Side-Chain Variants of an Antibody Fv against a CopG-Family Ribbon-Helix-Helix Protein

The target is a ribbon-helix-helix protein of the CopG family from Mesorhizobium, possibly one domain of it: MTRQSIAEELESAADRIADISRADLQIILRRAALMLRNVAGVPLEPATEDALNSIAAEMKIGRADLIQIVLREWLETNAYLQVREIDEESETNGSA

The starting binder is an antibody Fv, a paired VH and VL: VH: EVQLVESGGGLVQPGKSLKLSCEASGFSFRNSPMHWVRQAPGRGLESVAYINSLGSSTKYADAVKGRFTVSRDNAKNLLFLQMNILKSEDTAMYYCARDDFGFDYWGQGTMVTVSS VL: DIQMTQSPSSLPASLGDRVTINCQASQDIENELNWYQQKPGKAPKLLIYYANQLEDGVPSRFSGSGSGRDSSFTISSLESEDIGSYYCQQDEEHPVTFGPGTKLEIK

Structure prediction before any mutation:
């Protein structure tokens, strides 16, 4: 199923919400969940996937959270992203 | 048990019409997008038509636009392909297929031969 | 429409070989790629969806990988029942399209 087809199915279910059965709605929601679990950001080599899954399990965090941590650290280390200080530096919180 | 059974194939002359049927059983047909896929003898697979679960959205390969119409009857678990203005290049085995993140179930196919 | 190509078009191989088939799309399809096996006289059978997800009941010797425009399909150790034609299919946009196929033959 294309992403567009799943989006159309969800929109149709919302338009028919008063009349759609719970069993039919469950099928549509489970398809959407499967699509979301498989949304490609950046496809990775199998060895990289295995390493990420092992580290994520050891750290007890999700794969997506681990990827964000790794990417942020690399970008900060290489000066492509400003290092976020954990000190009482209030400018990083905006004007609050 | 999921089953898809195509019917309505045969020998027809160029310019004539033919209507294919696909009878579905063993799954929630009304919640399944469907495709018609064809394969000319000795050739590869070609997606011909798509219809969403409700029958409110359809898509076609360029080669059949304006000539073929896909439709469905969810109360009877039937999928249809109306083929008009048939050409010799439409000669193929025609399959109906369920779309559930790829074509996970196919019928056995029905053969359409367009020859003068 | 998204055009799909496959290489090789024909692949003779021996039992136990590692076999790889390549698929290329005319534009970025991310991981929206499926693989099918078709044995002579039979309808196609879905093996892999989302580039690398094994369909239920498919043996673990089959695998897929790839992203963007390039994908590959691998049989880790060829068995005699693996004879047939293999097709990639993009699932990014309608109309969905297939590669031209690869005929796998046991030499």
């Amino acid at each position: 199923m294309t992403r567009q087809s799943i989006a159309e199915e969800l929109e149709s279910a919302a338009d028919r919400i008063a009349d759609i059965s719970r069993a039919d709605l469950q099928i549509i929601l489970r398809r959407a969940a499967l699509m979301l679990r498989n949304v490609a950001g950046v496809p990775l080599e199998p060895a990289t996937e295995d390493a990420l899954n092992s580290i994520a399990a050891e750290m007890k965090i999700g794969r997506a959270d681990l990827i964000q941590i790794v990417l942020r650290e690399w970008l900060e280390t290489n000066a492509y992203l400003q290092v976020r200080e954990i000190d009482e530096e209030s400018e990083t919180n905006g004007s609050a | 048990e999921v089953q898809l059974v195509e019917s309505g194939g045969g020998l027809v002359q160029p310019g004539k019409s033919l209507k294919l049927s696909c009878e579905a059983s063993g799954f929630s047909f009304r919640n399944s997008p469907m495709h018609w896929v064809r394969q000319a003898p000795g050739r590869g697979l070609e997606s011909v038509a798509y219809i969403n679960s409700l029958g409110s959205s359809t898509k076609y390969a360029d080669a059949v636009k304006g000539r073929f119409t896909v439709s469905r009857d969810n109360a009877k678990n039937l999928l249809f392909l109306q083929m008009n203005i048939l050409k010799s290049e439409d000669t193929a085995m025609y399959y109906c297929a369920r779309d559930d993140f790829g074509f996970d179930y196919w019928g056995q196919g029905t053969m359409v031969t367009v020859s003068s | 429409d998204i055009q799909m190509t496959q290489s090789p078009s024909s692949l003779p191989a021996s039992l136990g070989d590692r076999v790889t088939i390549n698929c290329q799309a005319s534009q970025d399809i991310e991981n929206e790629l499926n693989w099918y096996q078709q044995k002579p006289g039979k309808a196609p059978k879905l093996l892999i969806y989302y580039a690398n997800q094994l369909e239920d009941g498919v043996p673990s010797r089959f695998s897929g990988s790839g992203s963007g425009r390039d994908s590959s399909f691998t049989i880790s150790s060829l068995e005699s029942e693996d004879i047939g034609s293999y097709y990639c299919q993009q699932d990014e946009e309608h109309p969905v399209t297939f590669g031209p196929g690869t005929k796998l033959e046991i030499k």

The prefixes H: and L: mark heavy- and light-chain residues of the binder, numbered sequentially along each chain; residues without a prefix belong to the target. Both the structures and the binding outcomes described here are computed from modelled complexes, and none is measured.

The site combines the target's N-terminal Met1 and Thr2 with helical residues from Arg3 to Arg16 and from Asp24 to Val39. It is strongly charged, with Arg3, Arg16 and Arg31 lying among Glu8, Glu9 and Asp24, but it also offers the hydrophobic side chains of Ile6, Leu34, Met35 and Val39. In the starting model, H:Arg30 pairs with Asp24, H:Asp100 with Arg31, and L:Glu30 and L:Glu32 with Arg3. H:Phe101 covers Ile6, Arg31 and Leu34, while H:Tyr50 hydrogen-bonds to Ser5. Each variant below is built on the current lead, which at first is the starting design, and is compared with it.

The first variant carries H:Phe101Met, in CDR-H3. The phenylalanine packs against Ile6, Arg31 and Leu34. Predicted binding is unchanged, and the starting design remains the lead. Met101 keeps its packing on Arg31 and Leu34 but loses Ile6. Methionine is also large and hydrophobic, which probably explains why the exchange is tolerated.

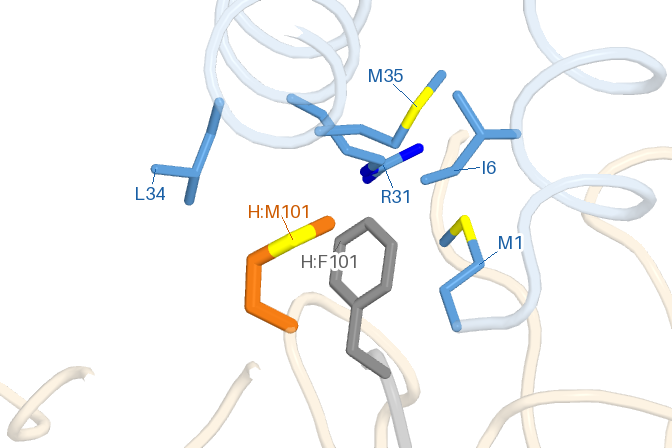
Close-up of H:Phe101Met, with the old side chain in gray, the new one in orange and target residues Met1, Ile6, Arg31, Leu34 and Met35 in blue. Each close-up shows one of several predicted models, with close polar atoms joined by dashes; the text follows the consensus of the predictions, so the two can differ.

The next variant has L:Glu30Asp, in CDR-L1, where the glutamate forms a salt bridge with Arg3. Predicted binding is again unchanged, and the lead stays as it is. Asp30 retains the salt bridge and also packs on Arg3. The shorter acid carries the same negative charge, which is likely what matters here.

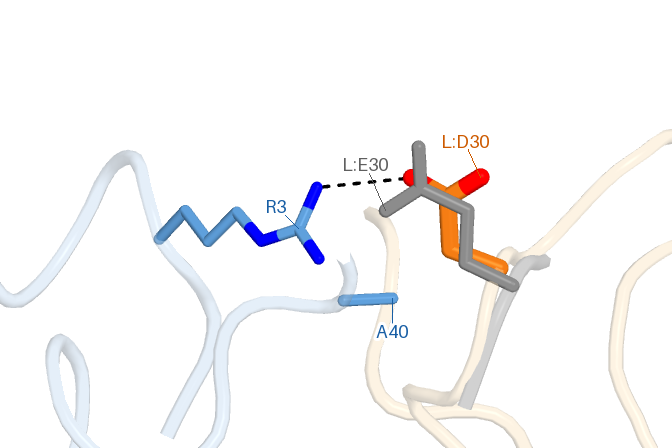
Close-up of L:Glu30Asp with target residues Arg3 and Ala40.

Four mutations come together in the following variant: H:Leu54Asp, H:Asp100Asn, L:Glu32Trp and L:Gln53Asn. In the lead, H:Leu54 packs on Arg16, H:Asp100 and L:Glu32 form salt bridges with Arg31 and Arg3, and L:Gln53 makes only slight contact with Asn38. The set is predicted to impair binding and is not carried forward. The model does not place the variant with confidence, so its new contacts cannot be read. The loss of two acidic side chains facing arginines may contribute, but no single mutation can be blamed.

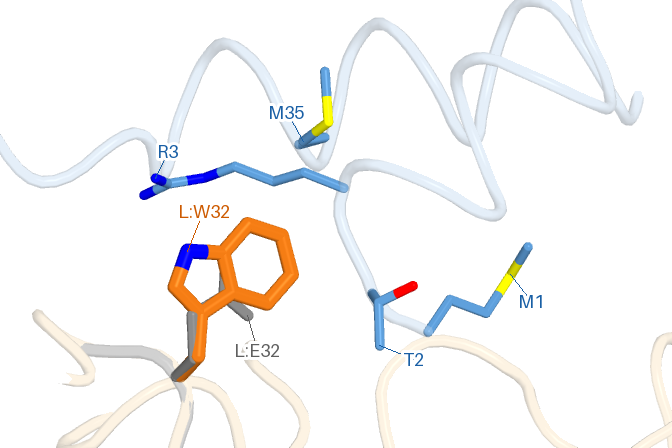
Close-up of L:Glu32Trp, with the variant laid onto the earlier design's pose, and target residues Met1, Thr2, Arg3 and Met35.

H:Asn31Thr, in CDR-H1, is tested alone. The asparagine hydrogen-bonds to Asp24, packs on Asp24 and Ile27, and makes a backbone hydrogen bond to Arg31. The mutation is predicted to improve binding, and this variant becomes the current lead. Thr31 still packs on Asp24 and keeps the backbone hydrogen bond, but the side-chain hydrogen bond is gone. Elsewhere, H:Arg30 now packs on Asp24 and the backbone of H:Ser53 hydrogen-bonds to Glu9. The side-chain hydrogen bond therefore appears dispensable, though the contacts do not fully explain the gain.

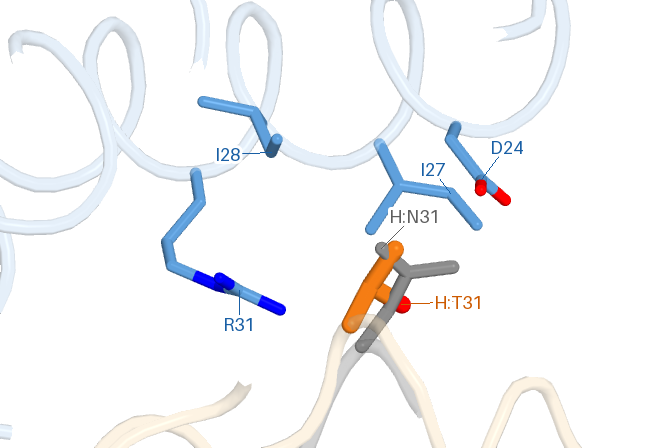
Close-up of H:Asn31Thr with target residues Asp24, Ile27, Ile28 and Arg31.

The next variant combines H:Tyr50Arg, H:Ser57Arg, H:Asp100Ser and H:Phe101Gly. In the lead, H:Tyr50 hydrogen-bonds to Ser5 and H:Ser57 to Glu8; H:Asp100 lightly touches Met1 and Arg31; H:Phe101 packs on Ile6, Arg31, Leu34 and Met35. A large loss in binding is predicted, and the lead does not change. No reliable pose is available for the variant. Glycine has no side chain with which to replace the phenylalanine's packing, a plausible part of the loss, but the four effects cannot be separated.

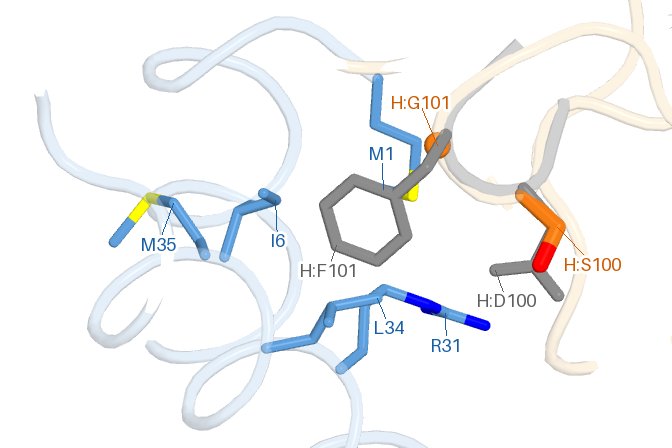
Close-up of H:Phe101Gly and H:Asp100Ser, with the variant laid onto the earlier design's pose, and target residues Met1, Ile6, Arg31, Leu34 and Met35.

Two CDR-H1 mutations follow, H:Arg30Asn and H:Pro33Ile. The arginine packs on Asp24 and forms a salt bridge with it, and the proline packs on Met1. Predicted binding is unchanged, so the lead is kept. Asn30 hydrogen-bonds to Asp24, Ile33 packs on both Met1 and Glu9, and H:Phe101 additionally reaches Met1. The new contacts may offset the lost charge pairing, although the pair does not show what either mutation does alone.

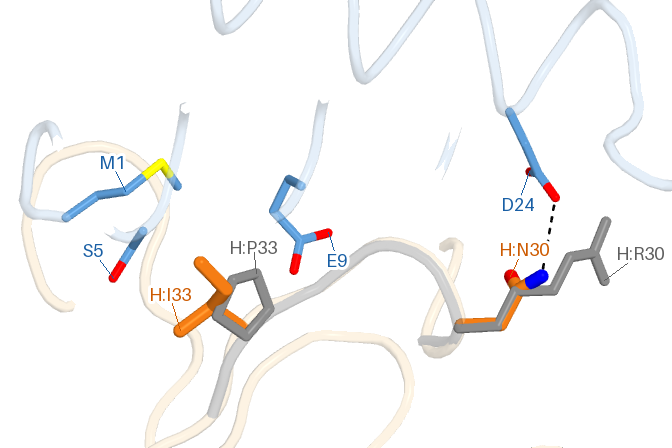
Close-up of H:Pro33Ile and H:Arg30Asn, with the old binder laid onto the new pose, and target residues Met1, Ser5, Glu9 and Asp24.

In CDR-H2, H:Leu54Gln is joined by H:Lys59Arg. The leucine packs on Arg16, and the lysine lies at the edge of Gln4. Predicted binding is improved, and the variant becomes the current lead. Gln54 still packs on Arg16, while Arg59 lightly touches both Gln4 and Glu8. A polar side chain may suit the charged Arg16 better than leucine, and an arginine suits the acidic Glu8, but the gain belongs to the pair.

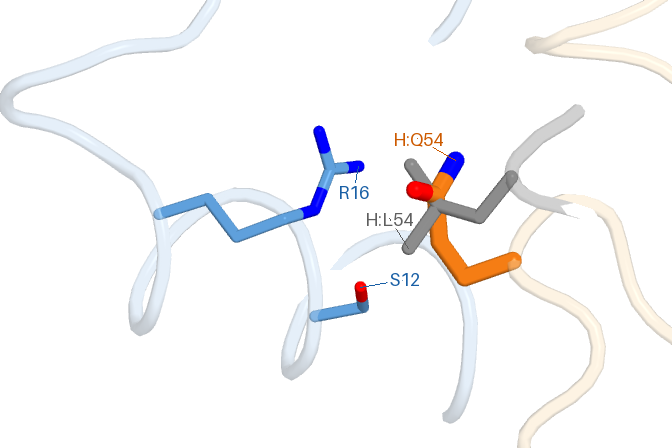
Close-up of H:Leu54Gln with target residues Ser12 and Arg16.

The light chain is changed next, with L:Glu32Phe and L:Gln53Lys. The glutamate holds a salt bridge with Arg3, and the glutamine makes marginal contact with Asn38. Predicted binding is unchanged, and the lead stands. Phe32 packs on Arg3, Met35 and Val39, Lys53 packs on Asn38, and L:Tyr50 gains packing on Val39, while L:Asp91 no longer packs on Met1. Hydrophobic contact seems able to compensate for the lost salt bridge.

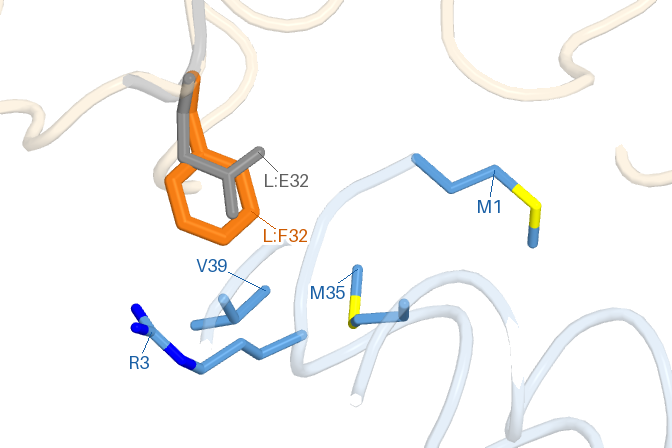
Close-up of L:Glu32Phe, with the old binder laid onto the new pose, and target residues Met1, Arg3, Met35 and Val39.

Another variant pairs H:Tyr50Val with L:Asn31Tyr. H:Tyr50 hydrogen-bonds to Ser5, and L:Asn31 to the backbone of Asn38. The pair is predicted to impair binding severely, and the lead is retained. The modelled pose shifts; neither new side chain holds a steady contact with the target, and L:His94 loses its hydrogen bonds to Thr2 and Ser5. Valine cannot form the side-chain hydrogen bond that tyrosine makes, which probably contributes, but the larger residue at L:31 may be equally at fault.

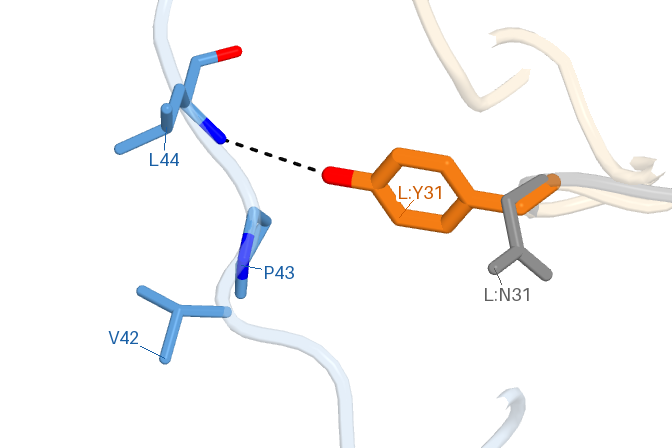
Close-up of L:Asn31Tyr, with the old binder laid onto the new pose, and target residues Val42, Pro43 and Leu44.

L:Asp28Phe, in CDR-L1, is made alone at a position with no steady target contact. Predicted binding is unchanged, and the lead is not replaced. Phe28 makes no steady contact either, which fits the absence of an effect.

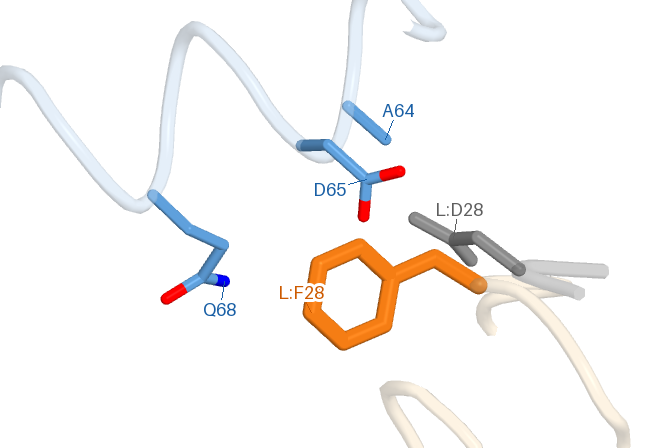
Close-up of L:Asp28Phe with target residues Ala64, Asp65 and Gln68.

The following variant contains H:Thr31Glu, H:Pro33Phe, H:Tyr50Ile and L:His94Leu. In the lead, H:Thr31 packs on Asp24 and makes a backbone hydrogen bond to Arg31, H:Pro33 packs on Met1 and Glu9, H:Tyr50 hydrogen-bonds to Ser5, and L:His94 packs on Thr2 and hydrogen-bonds to Thr2 and Ser5. A large predicted loss results, and the set is dropped. The pose is too uncertain to show new contacts. Glu31 would bring negative charge towards Asp24, one likely cost among several that remain inseparable.

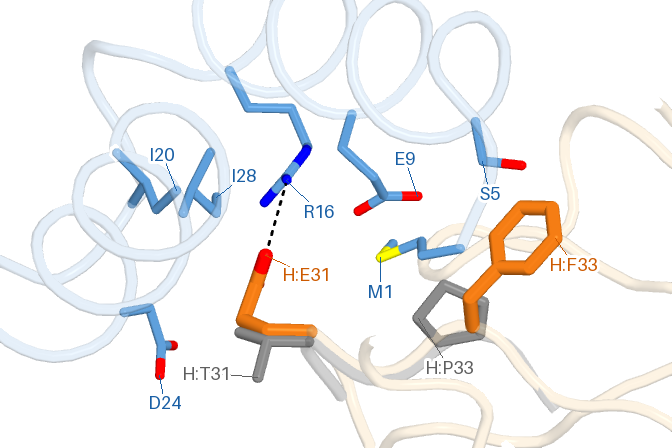
Close-up of H:Thr31Glu and H:Pro33Phe with target residues Met1, Ser5, Glu9, Arg16, Ile20, Asp24 and Ile28.

H:Gln54Ala, H:Arg59Lys, L:Glu32Asp and L:Gln53Arg are then combined. H:Gln54 packs on Arg16, H:Arg59 touches Gln4 and Glu8 lightly, L:Glu32 forms a salt bridge with Arg3, and L:Gln53 sits at the margin of Asn38. Predicted binding is reduced, leaving the lead in place. Ala54 reaches only Ser12, Lys59 loses its touch on Glu8, and Asp32 barely meets Arg3, although Arg53 gains a hydrogen bond to Asn38. The shorter side chains at H:54 and L:32 probably give up useful contact, with their shares unknown.

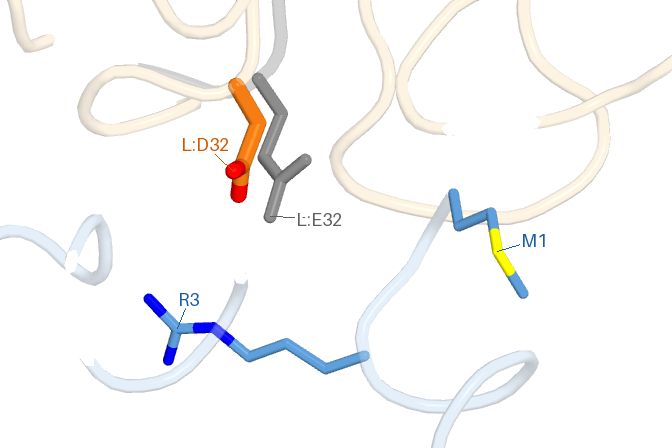
Close-up of L:Glu32Asp with target residues Met1 and Arg3.

Four more mutations are grouped as H:Phe101Leu, H:Gly102Ser, L:Asp91Glu and L:Glu92Arg. H:Phe101 packs on Ile6, Arg31, Leu34 and Met35; H:Gly102 grazes Met1; L:Asp91 packs on Met1 and hydrogen-bonds to its backbone; L:Glu92 lightly touches Thr2. Predicted binding is unchanged, and the lead remains. Leu101 trades Ile6 for Met1, Glu91 preserves both contacts of the aspartate, and H:Thr31 gains packing on Ile28. Arg92, however, places like charge close to Arg3, a probable cost that the other changes may offset.

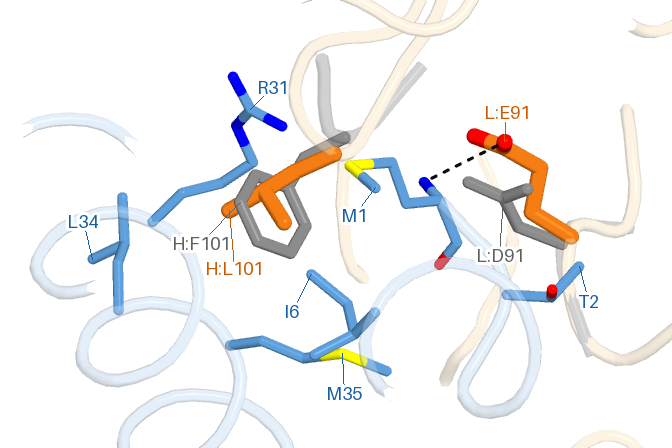
Close-up of H:Phe101Leu and L:Asp91Glu, with the old binder laid onto the new pose, and target residues Met1, Thr2, Ile6, Arg31, Leu34 and Met35.

H:Ser28Asp and H:Tyr50Ile form the next pair. The serine lightly touches Asp24 and Ile27, and the tyrosine hydrogen-bonds to Ser5. Binding is predicted to fall sharply, and the lead is unaltered. The variant has no trustworthy pose. Isoleucine cannot replace the tyrosine's side-chain hydrogen bond, and Asp28 would put like charge near Asp24; either or both may explain the loss.

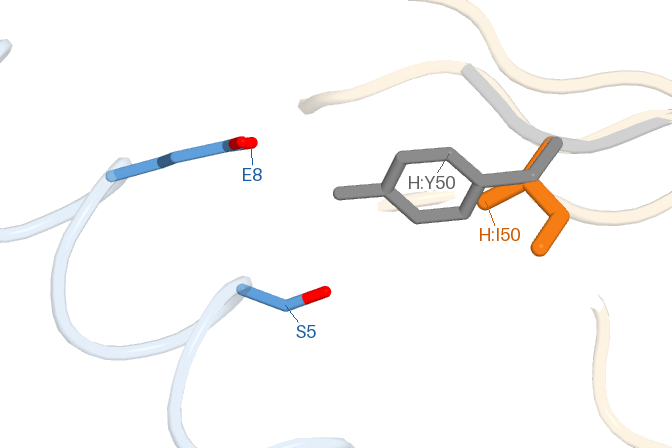
Close-up of H:Tyr50Ile, with the variant laid onto the earlier design's pose, and target residues Ser5 and Glu8.

The variant after that carries H:Arg30Gly, H:Gln54Ala, L:Glu30Asp and L:Asn52Asp. H:Arg30 packs on and pairs with Asp24, H:Gln54 packs on Arg16, L:Glu30 forms a salt bridge with Arg3, and L:Asn52 has no steady contact. The group is predicted to impair binding, and the lead is kept. Gly30 only grazes Arg16 and Ala54 only Ser12, whereas Asp30 keeps its salt bridge and Asp52 still has no steady contact. H:Ser28 gains a hydrogen bond to Asp24. The lost side-chain contacts at H:30 and H:54 are the likelier causes, but they are not isolated.

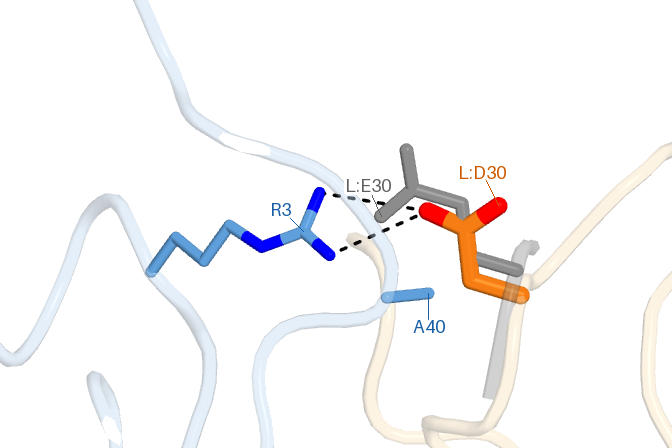
Close-up of L:Glu30Asp with target residues Arg3 and Ala40.

H:Thr58Lys, H:Phe101Met, L:Glu32Phe and L:His94Asp are introduced together. H:Thr58 has no steady contact, H:Phe101 packs on Ile6, Arg31, Leu34 and Met35, L:Glu32 pairs with Arg3, and L:His94 packs on Thr2 and hydrogen-bonds to Thr2 and Ser5. Predicted binding is improved, and the variant becomes the current lead. Met101 packs on Arg31 and Leu34, Phe32 on Arg3, Met35 and Val39, and Asp94 keeps its contacts with Thr2 but not Ser5. Lys58 still lacks a steady contact. H:Arg59 now hydrogen-bonds to Ser5, H:Asp100 forms a backbone-to-backbone hydrogen bond with Met1, and L:Tyr50 packs on Met35. Added hydrophobic contact from Phe32 is one plausible source of the gain, which cannot be divided among the four.

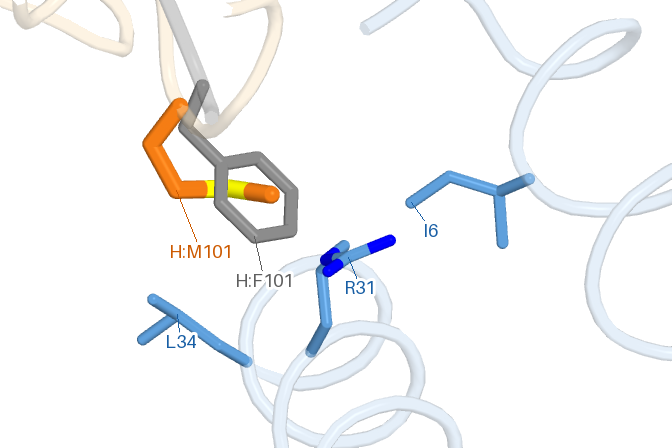
Close-up of H:Phe101Met, with the old binder laid onto the new pose, and target residues Ile6, Arg31 and Leu34.

H:Ser32Asp and L:Tyr50Val are combined on this lead. The serine only brushes Arg31, and the tyrosine packs on Met35 and Asn38. Predicted binding is reduced, and the lead is not replaced. Asp32 gains a salt bridge with Arg31, and Val50 packs on Asn38 and Val39 but gives up Met35. H:Thr31 also adds packing on Ile27, and H:Met101 on Met35. The smaller side chain at L:50 may cost some contact, yet the contacts as a whole do not explain the decline.

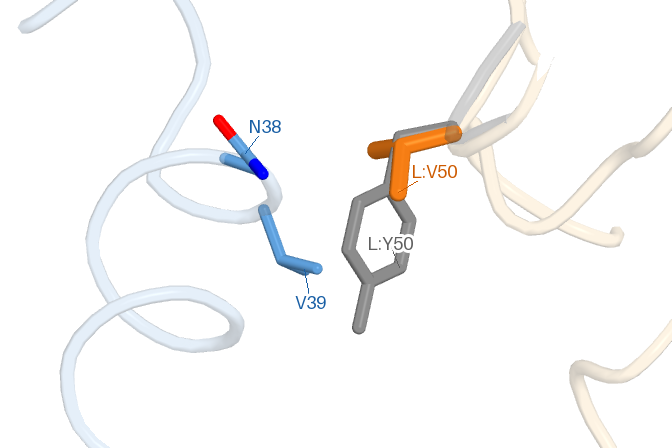
Close-up of L:Tyr50Val, with the old binder laid onto the new pose, and target residues Asn38 and Val39.

The overall best design is therefore the lead that carries H:Asn31Thr, H:Leu54Gln, H:Thr58Lys, H:Lys59Arg, H:Phe101Met, L:Glu32Phe and L:His94Asp. Its predicted binding is far better than that of the starting design, and its modelled interface is held with moderate confidence: VH: EVQLVESGGGLVQPGKSLKLSCEASGFSFRTSPMHWVRQAPGRGLESVAYINSQGSSKRYADAVKGRFTVSRDNAKNLLFLQMNILKSEDTAMYYCARDDMGFDYWGQGTMVTVSS VL: DIQMTQSPSSLPASLGDRVTINCQASQDIENFLNWYQQKPGKAPKLLIYYANQLEDGVPSRFSGSGSGRDSSFTISSLESEDIGSYYCQQDEEDPVTFGPGTKLEIK

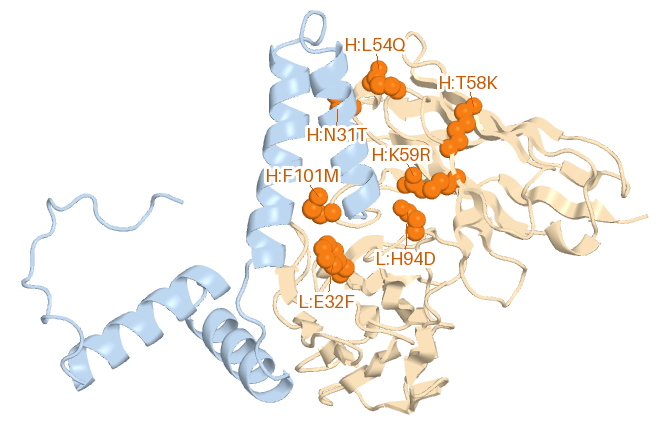
The whole final complex, with the target in pale blue, the binder in pale orange and the side chains that differ from the start as orange spheres.

Taken together, the predictions favor a binder that meets this target's charges with matching partners and covers its hydrophobic patch. H:Tyr50 is the position to preserve first: arginine, valine and isoleucine all appear only in variants with large predicted losses, though always alongside other mutations. Its hydrogen bond to Ser5 is the contact they put at risk. At H:31, threonine is favored over asparagine by a variant that tests it alone, while glutamate, near Asp24, occurs only in a poor combination.

At H:54, a side chain long enough to pack on Arg16 is favored. Glutamine belongs to an improved pair, whereas the shorter aspartate and alanine occur only in weakened sets. Arginine at H:59 is a reasonable partner for Glu8, with the same reservation about combined mutations. H:30 seems to need a side chain that can engage Asp24; arginine and asparagine are both compatible with that, and glycine is doubtful. H:101 calls for a sizeable hydrophobic residue over Arg31 and Leu34, with phenylalanine, methionine and leucine all acceptable and glycine best avoided.

On the light chain, an acid at L:30 suits Arg3, and aspartate serves as well as glutamate when tested alone. L:32 can meet Arg3 through glutamate's charge or cover Arg3, Met35 and Val39 with phenylalanine; tryptophan and aspartate appear only in weakened combinations. An acid at L:91 keeps the contacts with Met1, and aspartate at L:94 is compatible with Thr2. Tyrosine at L:50 and asparagine at L:31 are prudent to keep, although the evidence for each comes from a single paired variant. The main things to avoid are added negative charge near Asp24, added positive charge near Arg3, and the loss of side chains that fill the interface.